# Side-chain substitutions in a nanobody against a heavy-metal-associated domain

The starting design is a 114-residue nanobody, modelled with its three CDR loops and part of its framework against the helices and neighbouring loops of a heavy-metal-associated domain-containing protein from Halobacteriovorax. All structures and binding outcomes here come from computation, and none has been measured.

Target: MKKIILLLTFLISVSIQADNTVTKDYYVKGMTCGGCILGVKVALKKAEGVQFLDQNVSVGIARIKFNEKQYNGEETDCNASRAIEKYTEYKVFLDKAHKKLACNQL

Starting nanobody: DVQLQESGGGLVQAGGSLRLSCAASGSISSMAIMGWWRQAPGKEREFVARIDSSGVTLLADSVKGRFTISIDSAENTLALQMNRLKPEDTAVYYCFAIYDDIYWGQGTQVTVSS

Here is the predicted structure of the unmutated complex.
Amino acid sequence: MKKIILLLTFLISVSIQADNTVTKDYYVKGMTCGGCILGVKVALKKAEGVQFLDQNVSVGIARIKFNEKQYNGEETDCNASRAIEKYTEYKVFLDKAHKKLACNQL
Amino acid sequence: DVQLQESGGGLVQAGGSLRLSCAASGSISSMAIMGWWRQAPGKEREFVARIDSSGVTLLADSVKGRFTISIDSAENTLALQMNRLKPEDTAVYYCFAIYDDIYWGQGTQVTVSS
Repeated sequence: MKKIILLLTFLISVSIQADNTVTKDYYVKGMTCGGCILGVKVALKKAEGVQFLDQNVSVGIARIKFNEKQYNGEETDCNASRAIEKYTEYKVFLDKAHKKLACNQL
Repeated sequence: DVQLQESGGGLVQAGGSLRLSCAASGSISSMAIMGWWRQAPGKEREFVARIDSSGVTLLADSVKGRFTISIDSAENTLALQMNRLKPEDTAVYYCFAIYDDIYWGQGTQVTVSS
């Protein structure tokens, strides 16, 4: 009886985690070095007001995976941008061409 | 765990120069970013300069043309050369580094008299 209940609980838990994520790409201008990747990763981990499931940072791009409760649209984009900029001074954009700032305070 | 120690602060007349140094307990070639912030009395800490692991520098507009940031790999130090100092440059200057965390030094006082 206890073994059957444990199996049912385990199966329910696994099925819930599949579908509710948002992946955002933040384009980081000036980030042209391998060592710069670590700086951006650390800045995001120290961020206030940004929580996420995972990050994948490569040269020029920070890819962040959120669950739906962690992503609040422009507010989250702005908080992520501020976190990166605060210590690195790299500007952060929503597009590859660096035309749309991730944080437009107006 | 990285420890940072600033040196080279002091009193200087306006128009003079100072060179700040920051010694690190770990290899500075391993840091993602190193730099300097400053805090004047009654004000918030403000960015001064940083250098990234590729050697690319950025300076605050208020210090461009007057300050230079560099790394001395042989001495394992970060340096800030401050020329044409103004009374407005009076502040405590903090070294910072980004590696596996963000590390700050204790600060060194720079006072520029008229």

Numbering runs sequentially along each chain, without an antibody scheme. CDR1 lies against the target's Leu38 and Thr88, CDR2 reaches Cys33, Cys36 and the stretch from Thr88 to Tyr90, and CDR3 covers Leu38, Val42, Lys46 and Tyr87. Each step alters the template, the best design so far. Substituted residues always belong to the binder, and their contact partners to the target.

1. Asp52Gln + Tyr99Thr alters a CDR2 aspartate that rests on Cys36 and hydrogen-bonds to Tyr90, and a CDR3 tyrosine lying on Leu38. Predicted affinity decreases, and no reliable pose emerges. Either the lost carboxylate or the lost ring could be responsible.

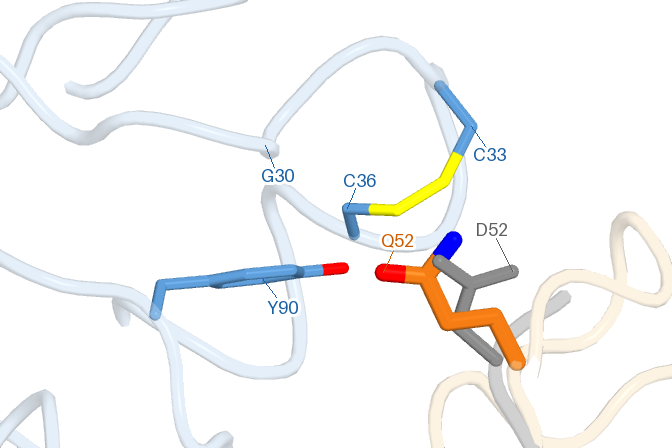
Asp52Gln overlaid on the template's pose near Cys33, Cys36 and Tyr90, with the old side chain gray, the new one orange and target residues blue. Dashes in these pictures mark polar contacts in a single prediction; the discussion ignores those that don't recur across predictions.

2. Ala32Thr replaces a CDR1 methyl group in contact with Leu38. The modelled interaction gets weaker, and the binder's placement becomes uncertain. A branched, polar side chain may fit poorly against this leucine.

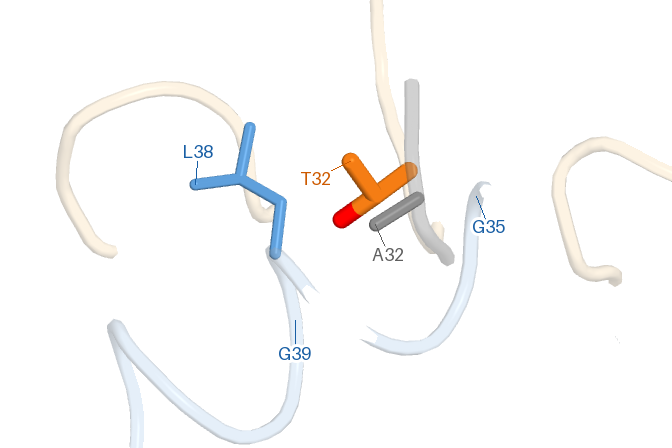
Ala32Thr beside the target's Gly35, Leu38 and Gly39.

3. In Arg50Phe + Ile98Leu, the CDR2 arginine starts out hydrogen-bonded to the Thr88 backbone, and the CDR3 isoleucine sits against Val42 and Tyr87. Predicted affinity falls, with no dependable pose. Phenylalanine cannot supply that bond, although leucine's different branching may also matter.

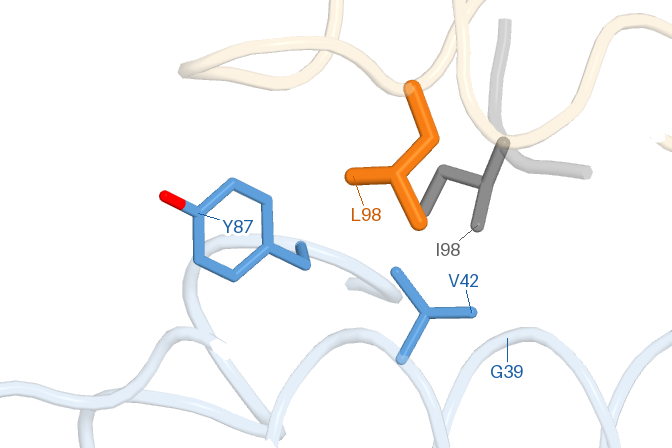
Ile98Leu with the target's Gly39, Val42 and Tyr87.

4. Phe96Tyr + Tyr99Ile changes two CDR3 rings, the first grazing Tyr87 and the second covering Leu38. The modelled interaction weakens and the pose is unresolved. Isoleucine may cover Leu38 less well, but the two effects cannot be separated.

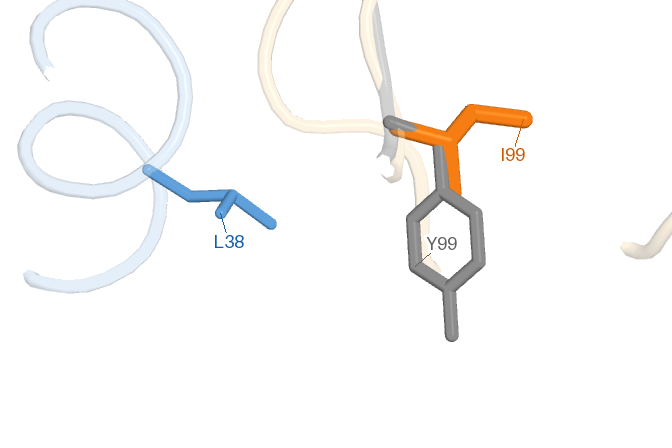
Tyr99Ile next to the target's Leu38.

5. Ala32Asn + Ile33Asn puts amides at the CDR1 positions touching Leu38 and Thr88, respectively. Predicted affinity decreases, and the complex has no well-defined arrangement. Burying polar groups in place of hydrocarbon is plausibly costly.

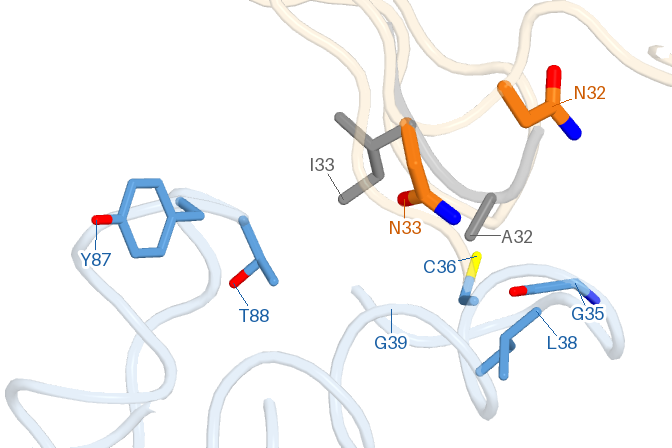
Ala32Asn and Ile33Asn superimposed on the template's pose near Leu38 and Thr88.

6. Ile33Thr + Tyr99His exchanges the isoleucine on Thr88 and the tyrosine on Leu38. The result is a weaker modelled interaction without a trustworthy pose. Both replacements are smaller and more polar, which may erode hydrophobic packing.

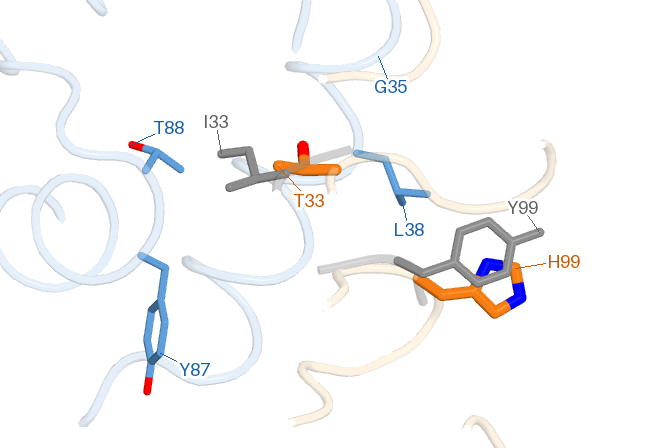
Ile33Thr and Tyr99His with the target's Leu38, Tyr87 and Thr88.

7. Leu58Ala shortens a CDR2 side chain that leans on Glu89. Predicted affinity increases greatly, and this variant becomes the template. Alanine still touches Glu89, so the gain may come from relieving crowding around the charged glutamate.

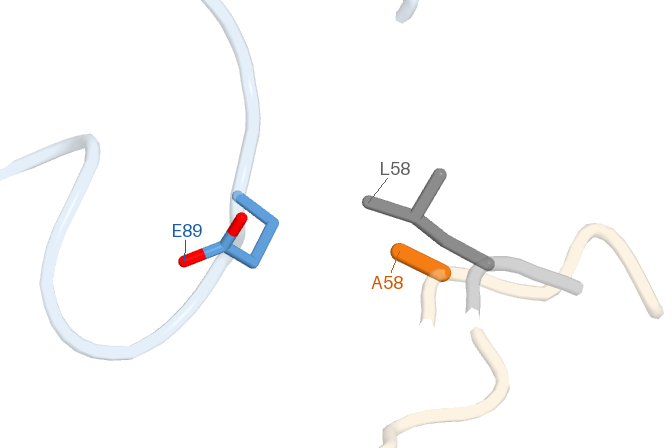
Leu58Ala beside the target's Glu89.

8. Arg50Leu replaces the arginine that donates a hydrogen bond to the Thr88 backbone. The modelled interaction gets much weaker, and no convincing pose remains. Like phenylalanine in step 3, leucine has no side-chain donor, which suggests that this bond helps anchor the binder.

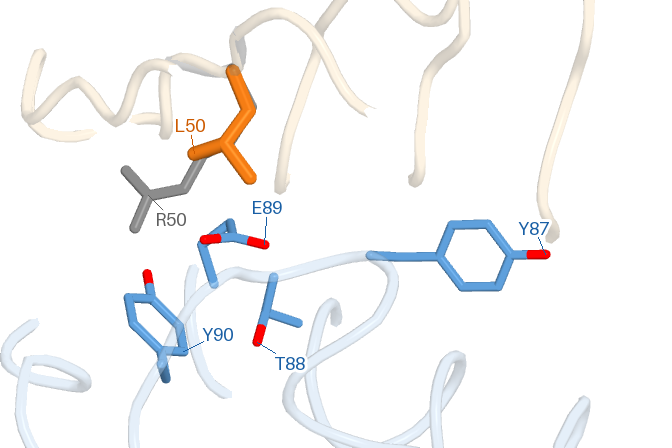
Arg50Leu placed on the template's pose near Thr88, Glu89 and Tyr90.

9. Ser53Leu + Ser54Asp alters two CDR2 serines, the first brushing Cys33, Gly35 and Cys36, the second resting on Cys33. Predicted affinity goes down. Leu53 now lies on Gly35, while Asp54 keeps the Cys33 contact and hydrogen-bonds to Thr32. These added contacts do not explain the decline, though accommodating bulk or charge here may carry a cost.

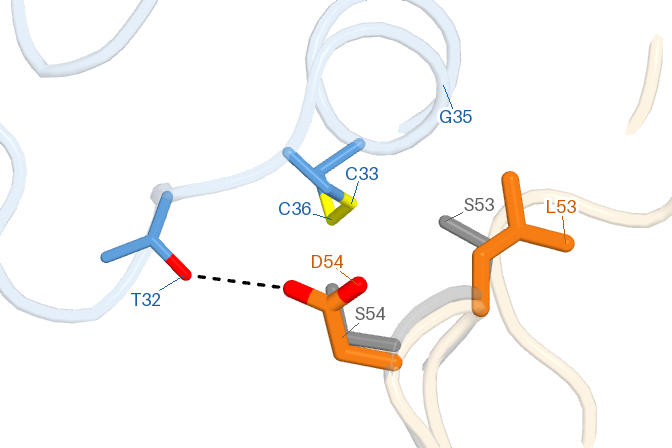
Ser53Leu and Ser54Asp with the target's Thr32, Cys33, Gly35 and Cys36.

10. Val56Ser + Asp100Thr changes a CDR2 valine with no persistent target contact and a CDR3 aspartate that only skims Val42. The modelled interaction gets stronger, and both substitutions enter the template. Ser56 stays clear of the target and Thr100 still only skims Val42, so the contacts offer no explanation.

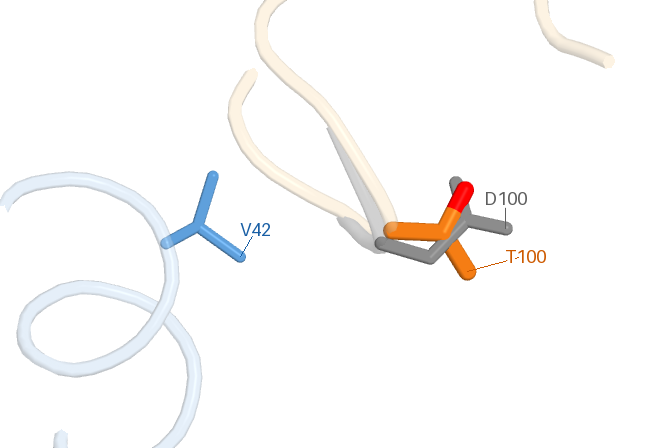
Asp100Thr near the target's Val42.

11. Ala58Val + Phe96Trp enlarges the alanine on Glu89 and the phenylalanine, which by now packs against Tyr87. Predicted affinity drops sharply, and the template is retained. Both contacts persist, and the binder's Ile98 also reaches Gly39. Renewed crowding at position 58 would agree with step 7, but the bulky indole could equally be at fault.

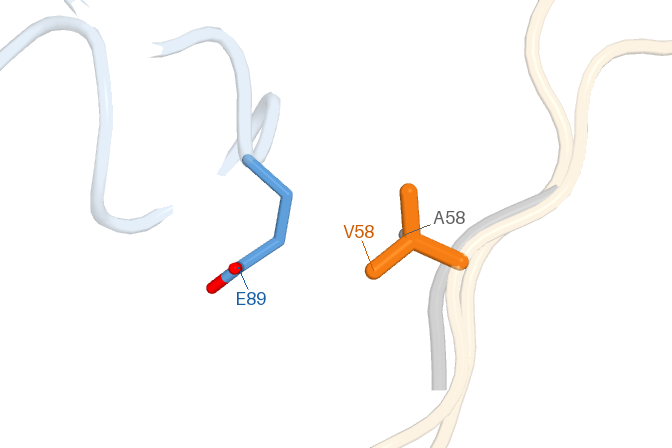
Ala58Val beside the target's Glu89.

12. Ile33Tyr + Ile98Leu replaces the isoleucine on Thr88 and the one spanning Val42 and Tyr87. The modelled interaction becomes far weaker. Tyr33 touches Cys36, Gly39, Thr88 and Tyr90 and hydrogen-bonds to the last. Leu98 meets Gly39 and Val42 but loses Tyr87, and the binder's Ala32 leaves Leu38. The large ring may gain its contacts by displacing more useful packing, though its effect is not isolated.

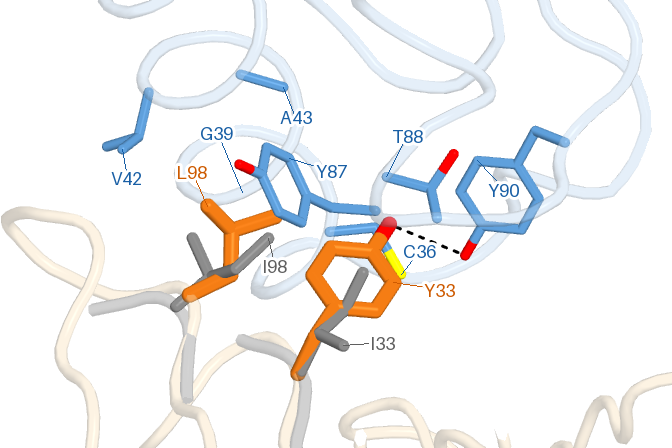
Ile33Tyr and Ile98Leu among the target's Cys36, Gly39, Val42, Tyr87, Thr88 and Tyr90.

13. Phe96Lys exchanges the ring against Tyr87 for a flexible, charged chain. A large decrease in predicted affinity follows, with the pose left uncertain. Aromatic packing is probably lost, and the positive charge may be unwelcome near the target's Lys86.

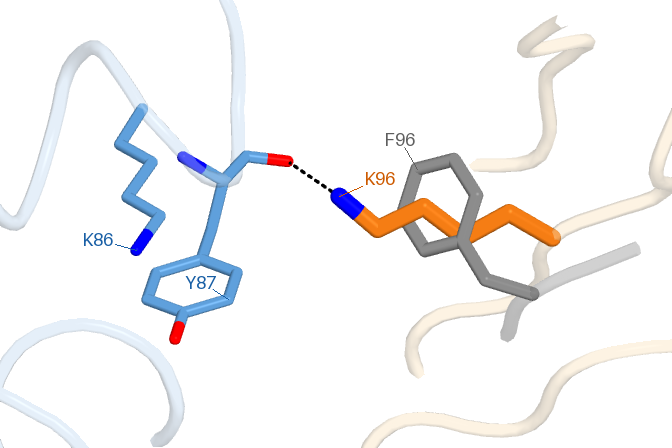
Phe96Lys with the target's Lys86 and Tyr87.

14. Ile102Leu shifts the branch point of a CDR3 side chain lying against Lys46 and Tyr87. Predicted affinity is essentially unchanged, and the template keeps isoleucine. Leucine preserves both contacts, so either shape seems able to supply the hydrophobic surface.

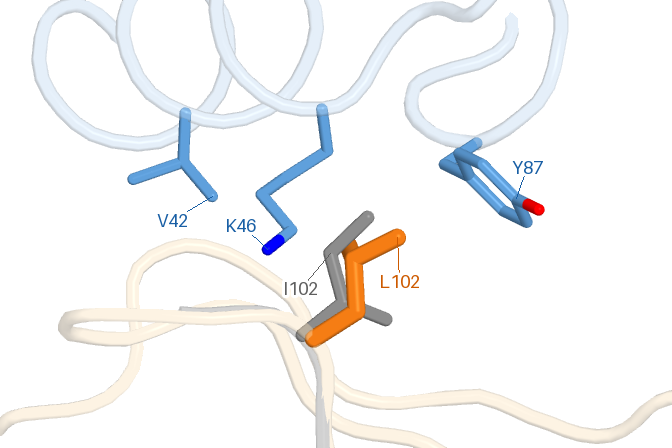
Ile102Leu near the target's Val42, Lys46 and Tyr87.

15. Ser54Gly + Phe96Tyr removes the side chain resting on Cys33 and adds a hydroxyl to the ring on Tyr87. The modelled interaction strengthens, and the pair is carried forward. Gly54 only brushes Cys33 and Cys36, Tyr96 keeps its packing while hydrogen-bonding to the Tyr87 backbone, and the binder's Ile98 gains Gly39. The new bond or a more accommodating CDR2 turn could account for the gain. Tyr96 also appeared in step 4, where the accompanying substitution or the earlier template may have masked any benefit.

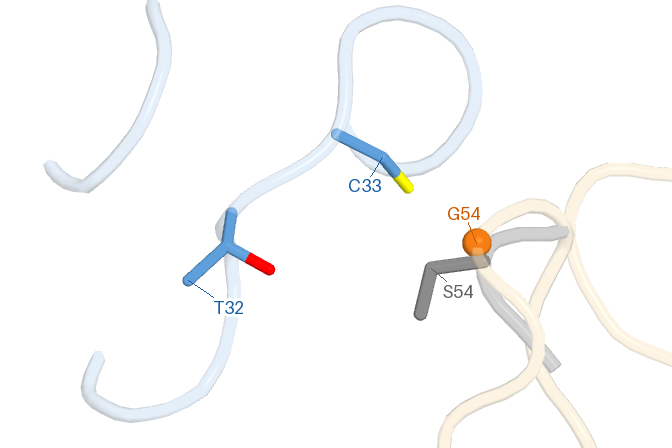
Ser54Gly beside the target's Thr32 and Cys33.

16. Ile33Ala + Asp52Glu trims the isoleucine on Thr88 and lengthens the aspartate that contacts Cys36 and Tyr90 and hydrogen-bonds to the latter. Predicted affinity decreases steeply, and no credible pose is found. Alanine may leave a cavity, and glutamate, like glutamine in step 1, may be too long for the bond.

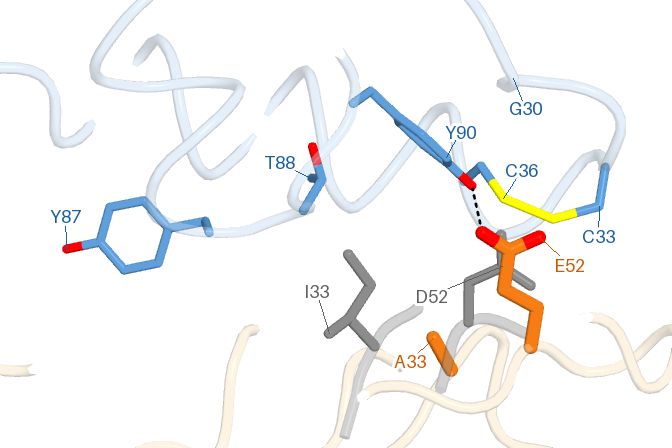
Ile33Ala and Asp52Glu overlaid on the template's pose near Cys36, Thr88 and Tyr90.

17. Ile98Thr introduces a hydroxyl where isoleucine packs against Gly39, Val42 and Tyr87. The modelled interaction is much weaker, so the template stands. Threonine only grazes Gly39 and Tyr87, while the binder's Ile102 picks up Val42. The smaller, polar side chain probably underfills this hydrophobic site.

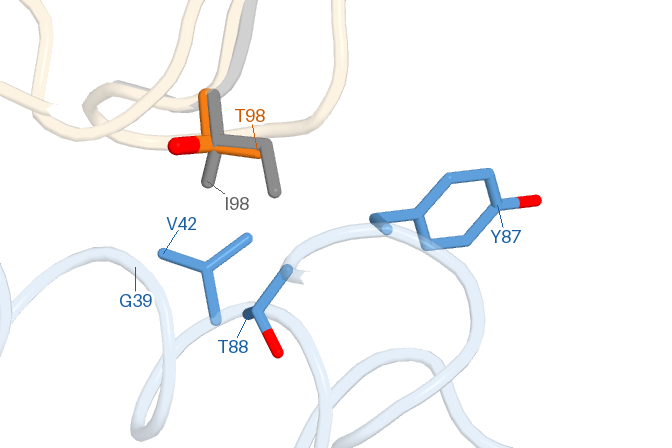
Ile98Thr with the target's Gly39, Val42, Tyr87 and Thr88.

The best design is the one from step 15, carrying Ser54Gly + Val56Ser + Leu58Ala + Phe96Tyr + Asp100Thr. Its predicted affinity is far higher than that of the start, and its interface is modelled with confidence.

Final nanobody: DVQLQESGGGLVQAGGSLRLSCAASGSISSMAIMGWWRQAPGKEREFVARIDSGGSTALADSVKGRFTISIDSAENTLALQMNRLKPEDTAVYYCYAIYTDIYWGQGTQVTVSS

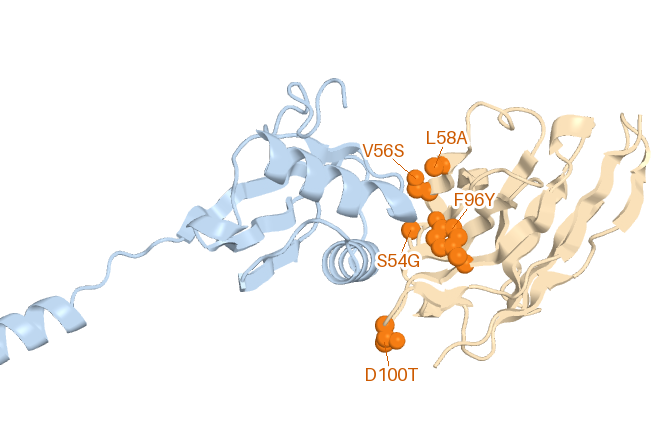
The final complex, with the target pale blue, the binder pale orange and side chains that differ from the start as orange spheres.

The predictions favor a hydrophobic cluster around the target's Val42 and Tyr87, built from isoleucine at binder position 98, isoleucine or leucine at 102, and an aromatic ring at 96, tyrosine in the best design. They also favor keeping the binder's Ala32 and Tyr99 on Leu38 and its Ile33 on Thr88, with Arg50 bonded to the Thr88 backbone and Asp52 to Tyr90. For positions 33, 52 and 99, the evidence comes only from paired substitutions. The binder's Asp101 forms a salt bridge with Lys46, and its framework Trp37, Phe47 and Trp104 add packing, but these positions remain untested.

Elsewhere the predictions favor small side chains, most clearly alanine at position 58 facing Glu89, and more tentatively serine at 53 and glycine at 54 beside the target's Cys33 and Cys36. They disfavor a hydrophobic replacement for Arg50, threonine at 32 or 98, lysine at 96, and bulk added merely to make more contacts.